# Mutations in a minibinder against the TNT 1-94 Pol polyprotein

The target was the retrovirus-related Pol polyprotein from transposon TNT 1-94, from Pentapetalae.

Target sequence, possibly a single domain: MAEENKFLHTPVPKFDGYYEHWAMLMENLIRSKELWQLIEQGVTVAPPNATAEQQQAAEASKLKDLKVKNYIFQSIERSILETILVRDTSKDIWDAMRRKYQGSTKVKRAHLQALKREFEVLAMKESEYVDEYFARTLAIANRMSAQGERLQEVAVVEKILRVV

Starting binder: PSYAEKQEHVDEFKRTVGQLKEIFIKYVRKGQVTEGAVEIALRKIRQKMRRKIRKLGLEGDQREELVRFHREVARELRRAVREYLAANS

Structure prediction before any mutation:
């Protein structure tokens, strides 16, 4: 019995909110299958009055596109997929992901860096009550957590207790 | 600059920590401060209390006043945590 013997196919990457990393891993996967042209150029469409060769190429392109669509479907949550209105081709889905999420990692990193600086200089103001200071400190920590950076509880508590 | 000045520092410590205690309780009840954070805060407050006692040379009733105060703060914060956990189990 070979229950622990896993012959793993390379798992399809999962989108976790960081577009650039997901896109890089997905591009590598799709290129490794020699299918990246479907993302770049799209499905081949047979012209009016297509020759038999042109029709066969279009049909083959559609079949390849189904493979790429399946990889993309596997890589994203159903809730995200349901937000994409035009899903006819893999290129449609890819472009929708790019439009919605490209740049979000850099924006999150910039926001996190600003929040980290704000936390480092955070101190109670002379005109500030302790409860106002507490609330500001927690708001910064919560915003950092929302951007994927969890401060250690010790650091937050120490910042608050500096008023003692 | 002796007993009366030391008492002013004791009163200020109690006032500031008392305010923090009430704020911690408020946020524990909202589910925004965890049991872990409360325990860290209590350890740090104890450390600050011990440092204050040493730095000012607090003895007798003034030292006992701070030690009793810290014990009361710990009791109240831990009760708030227990009540929150019981209501949200």
């Amino acid at each position: 019995m070979a229950e622990e013997n896993k012959f793993l196919h390379t798992p399809v990457p999962k989108f976790d909110g960081y577009y650039e990393h997901w896109a890089m891993l997905m591009e590598n996967l799709i290129r490794s299958k020699e299918l990246w042209q479907l993302i770049e150029q799209g499905v081949t469409v047979a012209p009016p009055n297509a020759t038999a060769e042109q029709q066969q190429a279009a049909e083959a392109s559609k079949l390849k596109d189904l493979k790429v669509k399946n990889y993309i479907f596997q890589s994203i949550e159903r809730s995200i997929l349901e937000t994409i209105l035009v899903r006819d081709t893999s290129k449609d889905i890819w472009d929708a992901m790019r439009r919605k999420y490209q740049g979000s990692t850099k924006v999150k990193r910039a926001h996190l860096q600003a929040l980290k600086r704000e936390f480092e200089v955070l101190a109670m103001k002379e005109s500030e009550y302790v409860d106002e200071y507490f609330a500001r400190t927690l708001a910064i920590a919560n915003r950092m957590s929302a951007q994927g950076e969890r401060l250690q509880e010790v650091a937050v508590v120490e910042k608050i207790l500096r008023v003692v | 600059p002796s007993y009366a000045e030391k008492q002013e520092h004791v009163d200020e410590f109690k006032r500031t920590v008392g305010q923090l205690k009430e704020i911690f309780i408020k946020y524990v009840r909202k589910g925004q401060v965890t049991e872990g954070a409360v325990e860290i805060a209590l350890r740090k407050i104890r450390q600050k209390m011990r440092r204050k006692i040493r730095k000012l040379g607090l003895e007798g009733d003034q030292r006992e006043e701070l030690v009793r105060f810290h014990r009361e703060v710990a009791r109240e914060l831990r009760r708030a945590v227990r009540e929150y956990l019981a209501a949200n189990s």

Every structure and outcome here was predicted by computer, and none was tested at the bench.

## Step 1: L20K+F24D

In the binder's first helix, Leu20 lay against target Val130 and Val163, and Phe24 against target Phe134. Replacing them with lysine and aspartate was computed to be strongly unfavorable relative to the start, which remained the working design. The variant could not be placed reliably on the target. Two charges on a hydrophobic surface were probably costly, though their effects could not be separated.

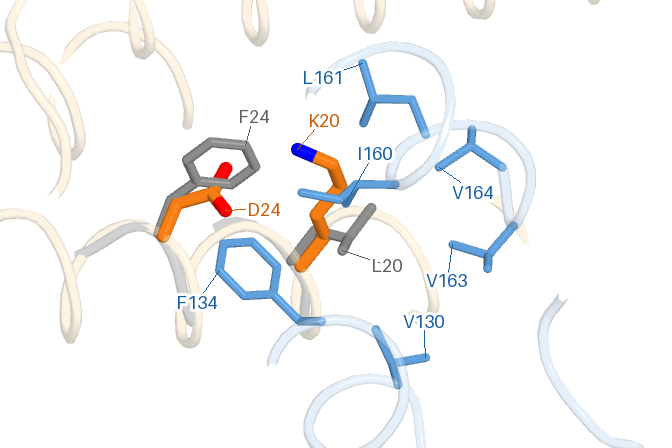
L20K+F24D laid onto the earlier pose, with old side chains in gray, new ones in orange and target residues, including Val130, Phe134 and Val163, in blue. These views use one predicted model apiece and draw its polar contacts as dashes; the description keeps to bonds found in a majority of the models.

## Step 2: F24M

Here binder Phe24, the partner of target Phe134, changed alone. Methionine was computed to be unfavorable and left the binding mode uncertain. Since methionine is also hydrophobic, the flat, rigid shape of the ring may have been what mattered.

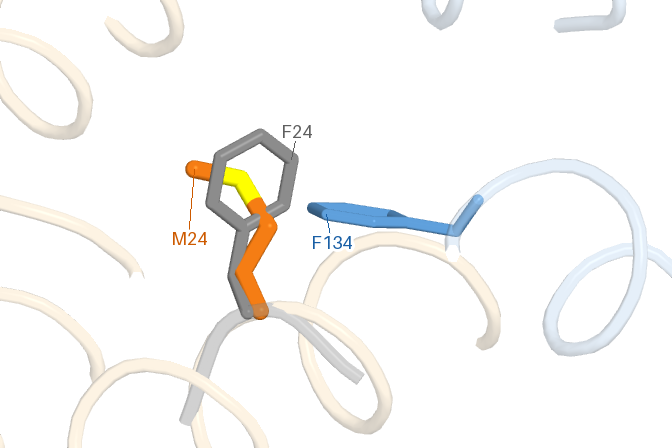
F24M beside target Phe134.

## Step 3: V17Q

Binder Val17, which touched target Val164, became glutamine. The prediction was unfavorable, with no dependable docking arrangement. A longer, polar side chain was presumably a poor match for a small nonpolar contact.

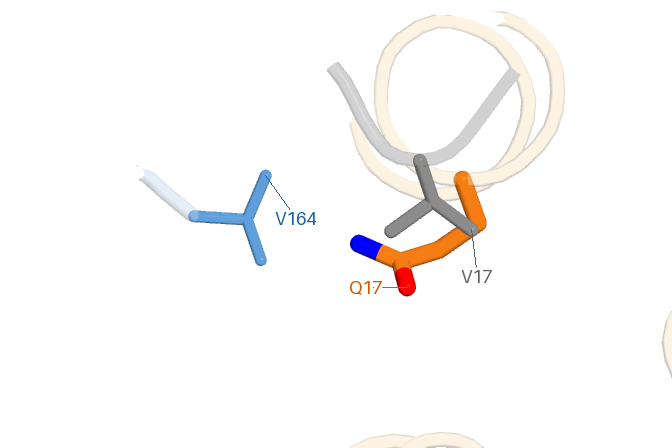
V17Q with target Val164.

## Step 4: K48W

From the binder's second helix, Lys48 rested on target Leu161 and Val164 and hydrogen-bonded to their backbone. Tryptophan in its place was computed to be strongly unfavorable. No trustworthy complex emerged, but a bulky indole seemed unlikely to reproduce the backbone bonds of a slender, flexible lysine.

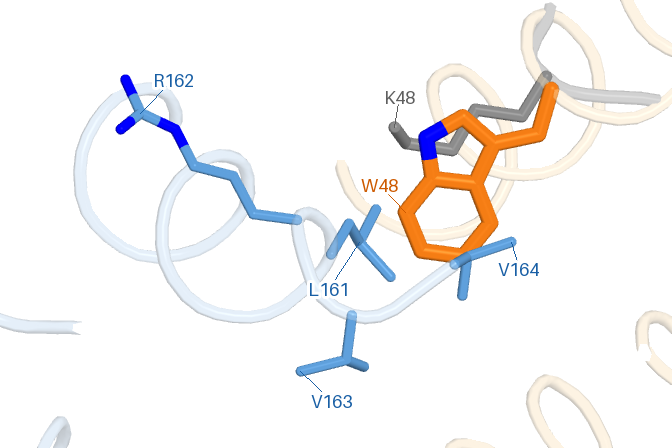
K48W superimposed on the earlier pose, with target Leu161, Arg162, Val163 and Val164.

## Step 5: F24L+K44H

Binder Phe24 contacted target Phe134, while binder Lys44 lay along target Glu158 and Leu161, forming a salt bridge with the glutamate. The double mutation came out as highly unfavorable in the prediction, so the start was still the working design. The variant's position on the target was unresolved. Loss of the ring, loss of the salt bridge, or both could have been responsible.

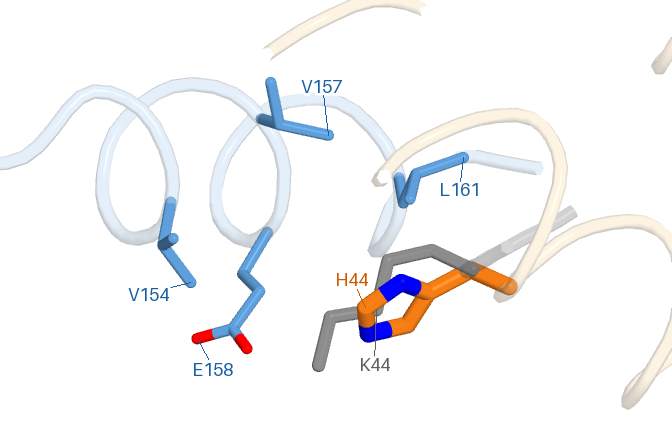
K44H with target Val154, Val157, Glu158 and Leu161.

## Step 6: G36R

Gly36, in the binder's second helix, only grazed target Glu153. Arginine there was computed to be roughly neutral and was not kept. It leaned on Glu153 and made a salt bridge with it, but the cost of desolvating and ordering a long side chain may have cancelled the benefit.

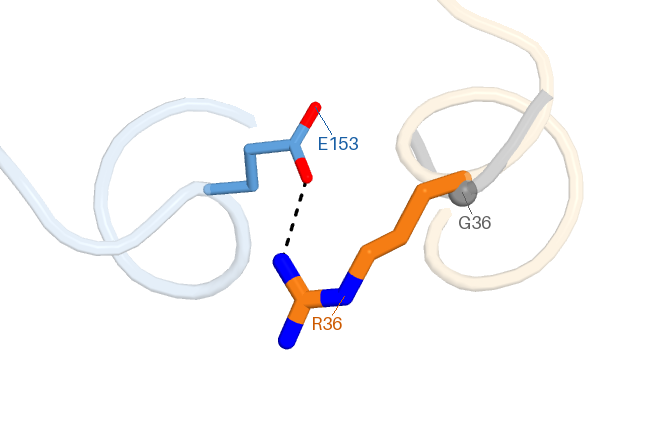
G36R next to target Glu153.

## Step 7: Y3S+A37F

Binder Tyr3 had no persistent contact with the target, and binder Ala37 just brushed target Glu153 and Val157. Together the mutations were computed to be favorable, and both entered the working design.

Ser3 made no steady contact either, whereas Phe37 reached target Leu138, Glu153, Val156, Val157 and Ile160. Binder Lys44 also picked up target Val157. Filling a largely hydrophobic patch was the likeliest explanation, although neither mutation was tested alone.

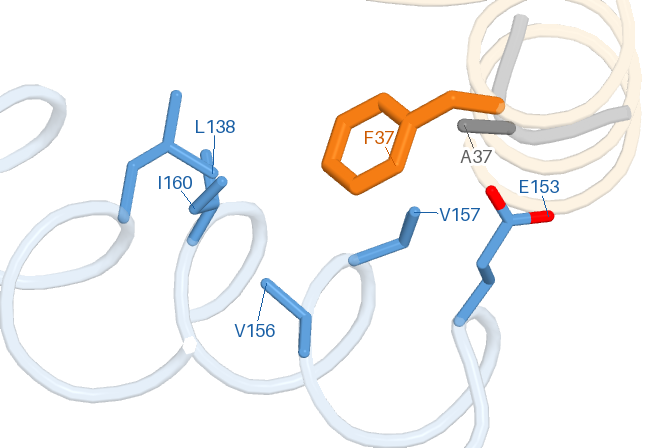
A37F among target Leu138, Glu153, Val156, Val157 and Ile160.

## Step 8: G36S

Binder Gly36, still in marginal contact with target Glu153, became serine. The computed effect was favorable, and the mutation was carried forward. Ser36 hydrogen-bonded to Glu153. A short hydroxyl side chain could plausibly engage the carboxylate with less loss of freedom than arginine, though the two were tried in different backgrounds.

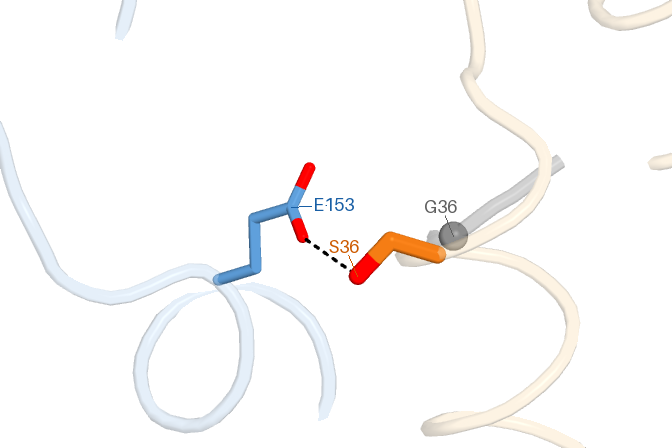
G36S next to target Glu153.

## Step 9: I23Y

Ile23, in the binder's first helix, sat against target Val130, Asp131 and Phe134. Tyrosine was computed to be unfavorable, and the working design stayed as it was. The ring still touched Asp131 and Phe134 but lost Val130, which binder Gln19 now contacted. Tyrosine may have been too large to settle into this site.

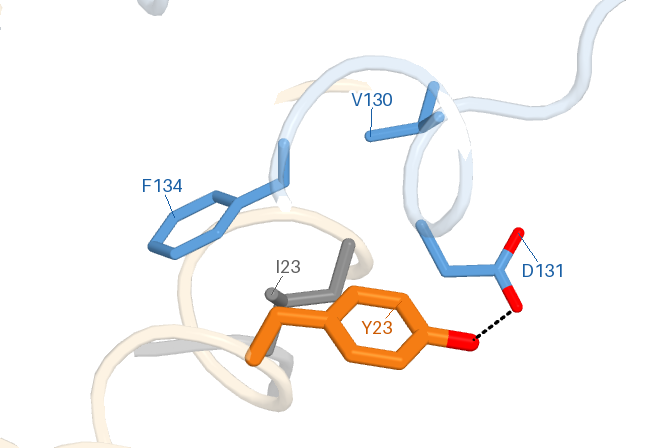
I23Y with target Val130, Asp131 and Phe134.

## Step 10: I23S

The same binder isoleucine, on target Val130, Asp131 and Phe134, was next replaced by serine. This mutation was computed to be favorable and joined the working design.

Ser23 hydrogen-bonded to Asp131 and stayed in contact with Phe134. Nearby, binder Gln19 gained target Val130, and binder Tyr27 gained target Ala135. A small polar group probably suited the neighboring aspartate better and let the helix settle. The Gln19 contact had also appeared with tyrosine, so it was unlikely to explain the gain by itself.

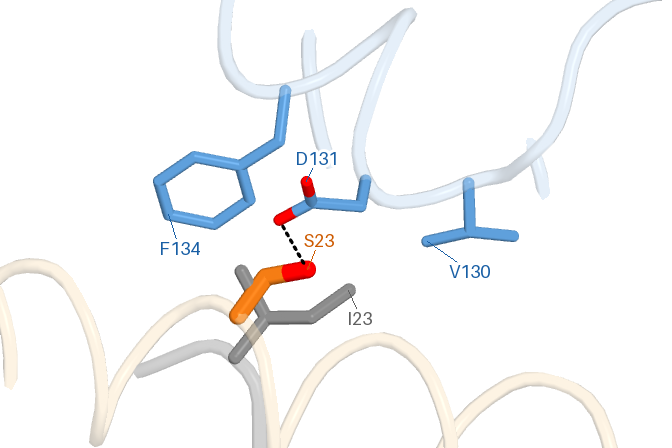
I23S with target Val130, Asp131 and Phe134.

## Step 11: F37W+I40N

In the working design, Phe37 now covered target Glu153, Val156, Val157 and Ile160, and binder Ile40 met target Glu153, Val154 and Val157. The pair of mutations was computed to be unfavorable and was dropped.

Trp37 kept the phenylalanine's partners and added target Leu138, but Asn40 held only Val157. Binder Tyr27 lost target Ala135, and binder Thr34 lost its hydrogen bond to Glu153. Thinner packing at position 40 or a shift forced by the larger ring could each have contributed.

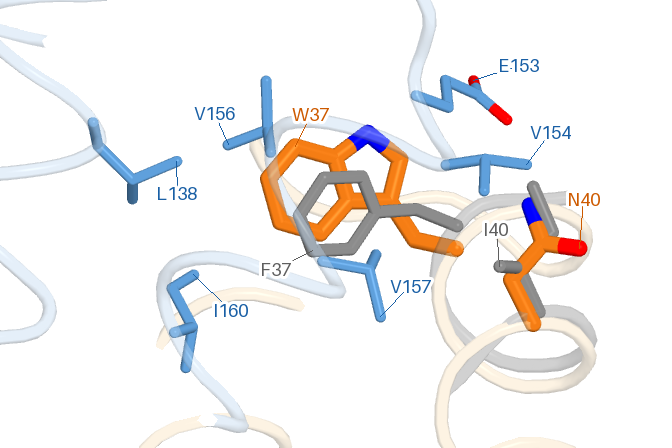
F37W+I40N with target Leu138, Glu153, Val154, Val156, Val157 and Ile160.

## Step 12: T16V

Thr16, in the binder's first helix, touched target Val163 and Val164. Valine made essentially no computed difference, so threonine stayed. The similarly shaped valine kept both partners, suggesting that the hydroxyl mattered little.

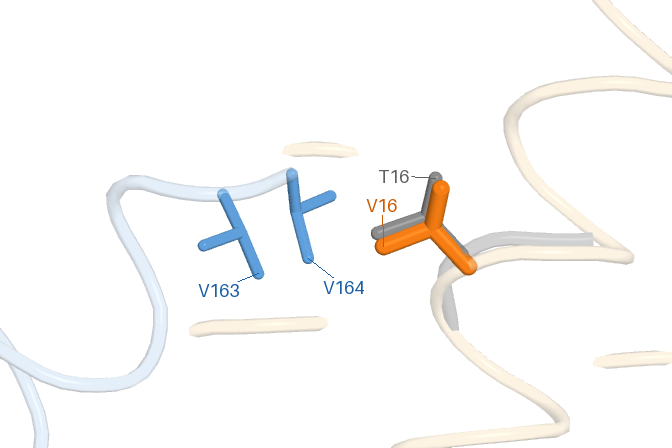
T16V beside target Val163 and Val164.

## Step 13: F37M+K44L

Binder Phe37 lay on target Glu153, Val156, Val157 and Ile160, while binder Lys44 touched target Leu161 and paired with the charge of Glu158. The combination was computed to be about neutral and was not adopted.

Met37 reached only Glu153 and Val157. Leu44 kept Glu158 and Leu161 without the salt bridge, and binder Phe24 gained target Ile160. The contacts did not readily explain why the losses were tolerated, and the mutations may have offset each other.

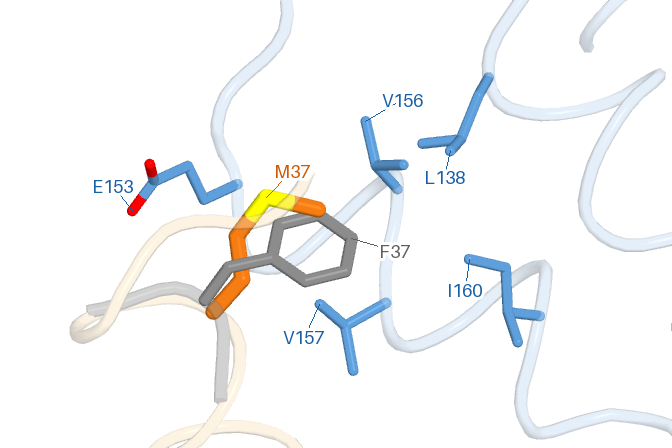
F37M among target Leu138, Glu153, Val156, Val157 and Ile160.

## Step 14: F13M

Phe13, in the binder's first helix, rested on target Val164. With methionine the prediction was practically unchanged, and phenylalanine was retained. Met13 made the same contact, so this site apparently did not require a ring.

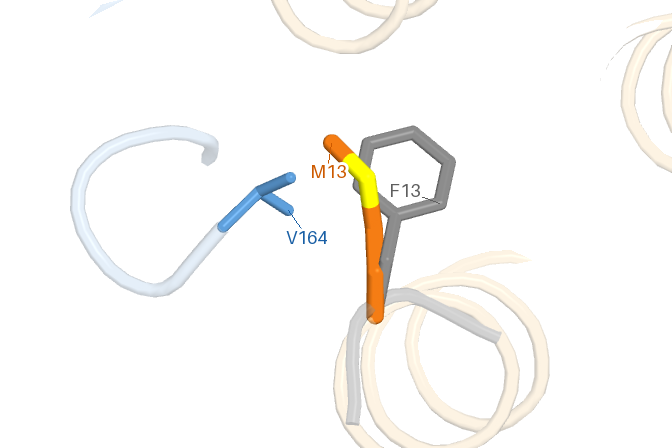
F13M with target Val164.

## Step 15: K26G+S36F

Binder Lys26 formed a salt bridge with target Asp131, and binder Ser36 a hydrogen bond with target Glu153. Mutating both was computed to be unfavorable, and neither change was kept.

Gly26 had no lasting target contact, Phe36 touched Glu153 without a hydrogen bond, and binder Phe37 lost target Ile160. Removing polar partners from both carboxylates was a likely cause, and glycine may also have loosened the first helix. The share of each mutation remained unknown.

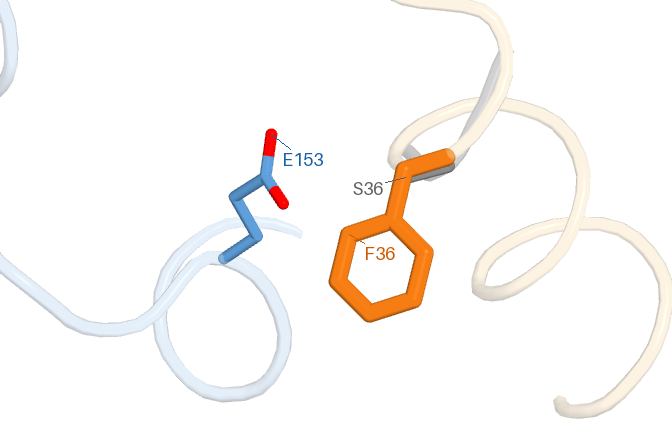
S36F next to target Glu153.

## The final design: Y3S+I23S+G36S+A37F

The best of the series was the working design from step 10. It was computed to be far more favorable than the start, and its interface was predicted with confidence.

Final sequence: PSSAEKQEHVDEFKRTVGQLKESFIKYVRKGQVTESFVEIALRKIRQKMRRKIRKLGLEGDQREELVRFHREVARELRRAVREYLAANS

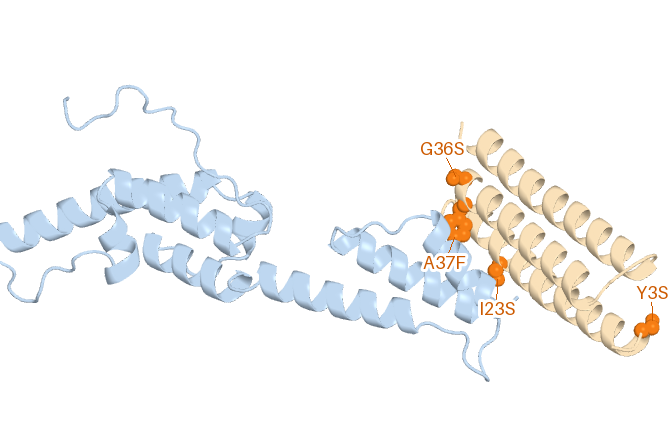
The whole final complex, with the target in pale blue, the binder in pale orange and side chains that differ from the start as orange spheres.

## What the predictions favored

Along the binder's first helix, the predictions favored hydrophobic residues: Val17 on target Val164, Leu20 on target Val130 and Val163, and an aromatic Phe24, alongside Tyr27, on target Phe134. Binder positions 13 and 16 tolerated nonpolar substitutes. On the second helix, Phe37 and Ile40 covered the patch around target Val157, although the evidence for both came from paired mutations.

The target's acidic residues were best matched by small hydrogen-bond donors, binder Ser23 for Asp131 and binder Ser36 for Glu153, supported by binder Lys26 and Thr34 respectively. Binder Lys48 was favored against the backbone of target Leu161 and Val164. The salt bridge from binder Lys44 to target Glu158 appeared dispensable in at least one combination.

The predictions argued against bulky aromatics at binder positions 23 and 48, glutamine at 17 and loss of the ring at 24. Less directly, from paired mutations, they also disfavored charged or polar residues at 20 and 40.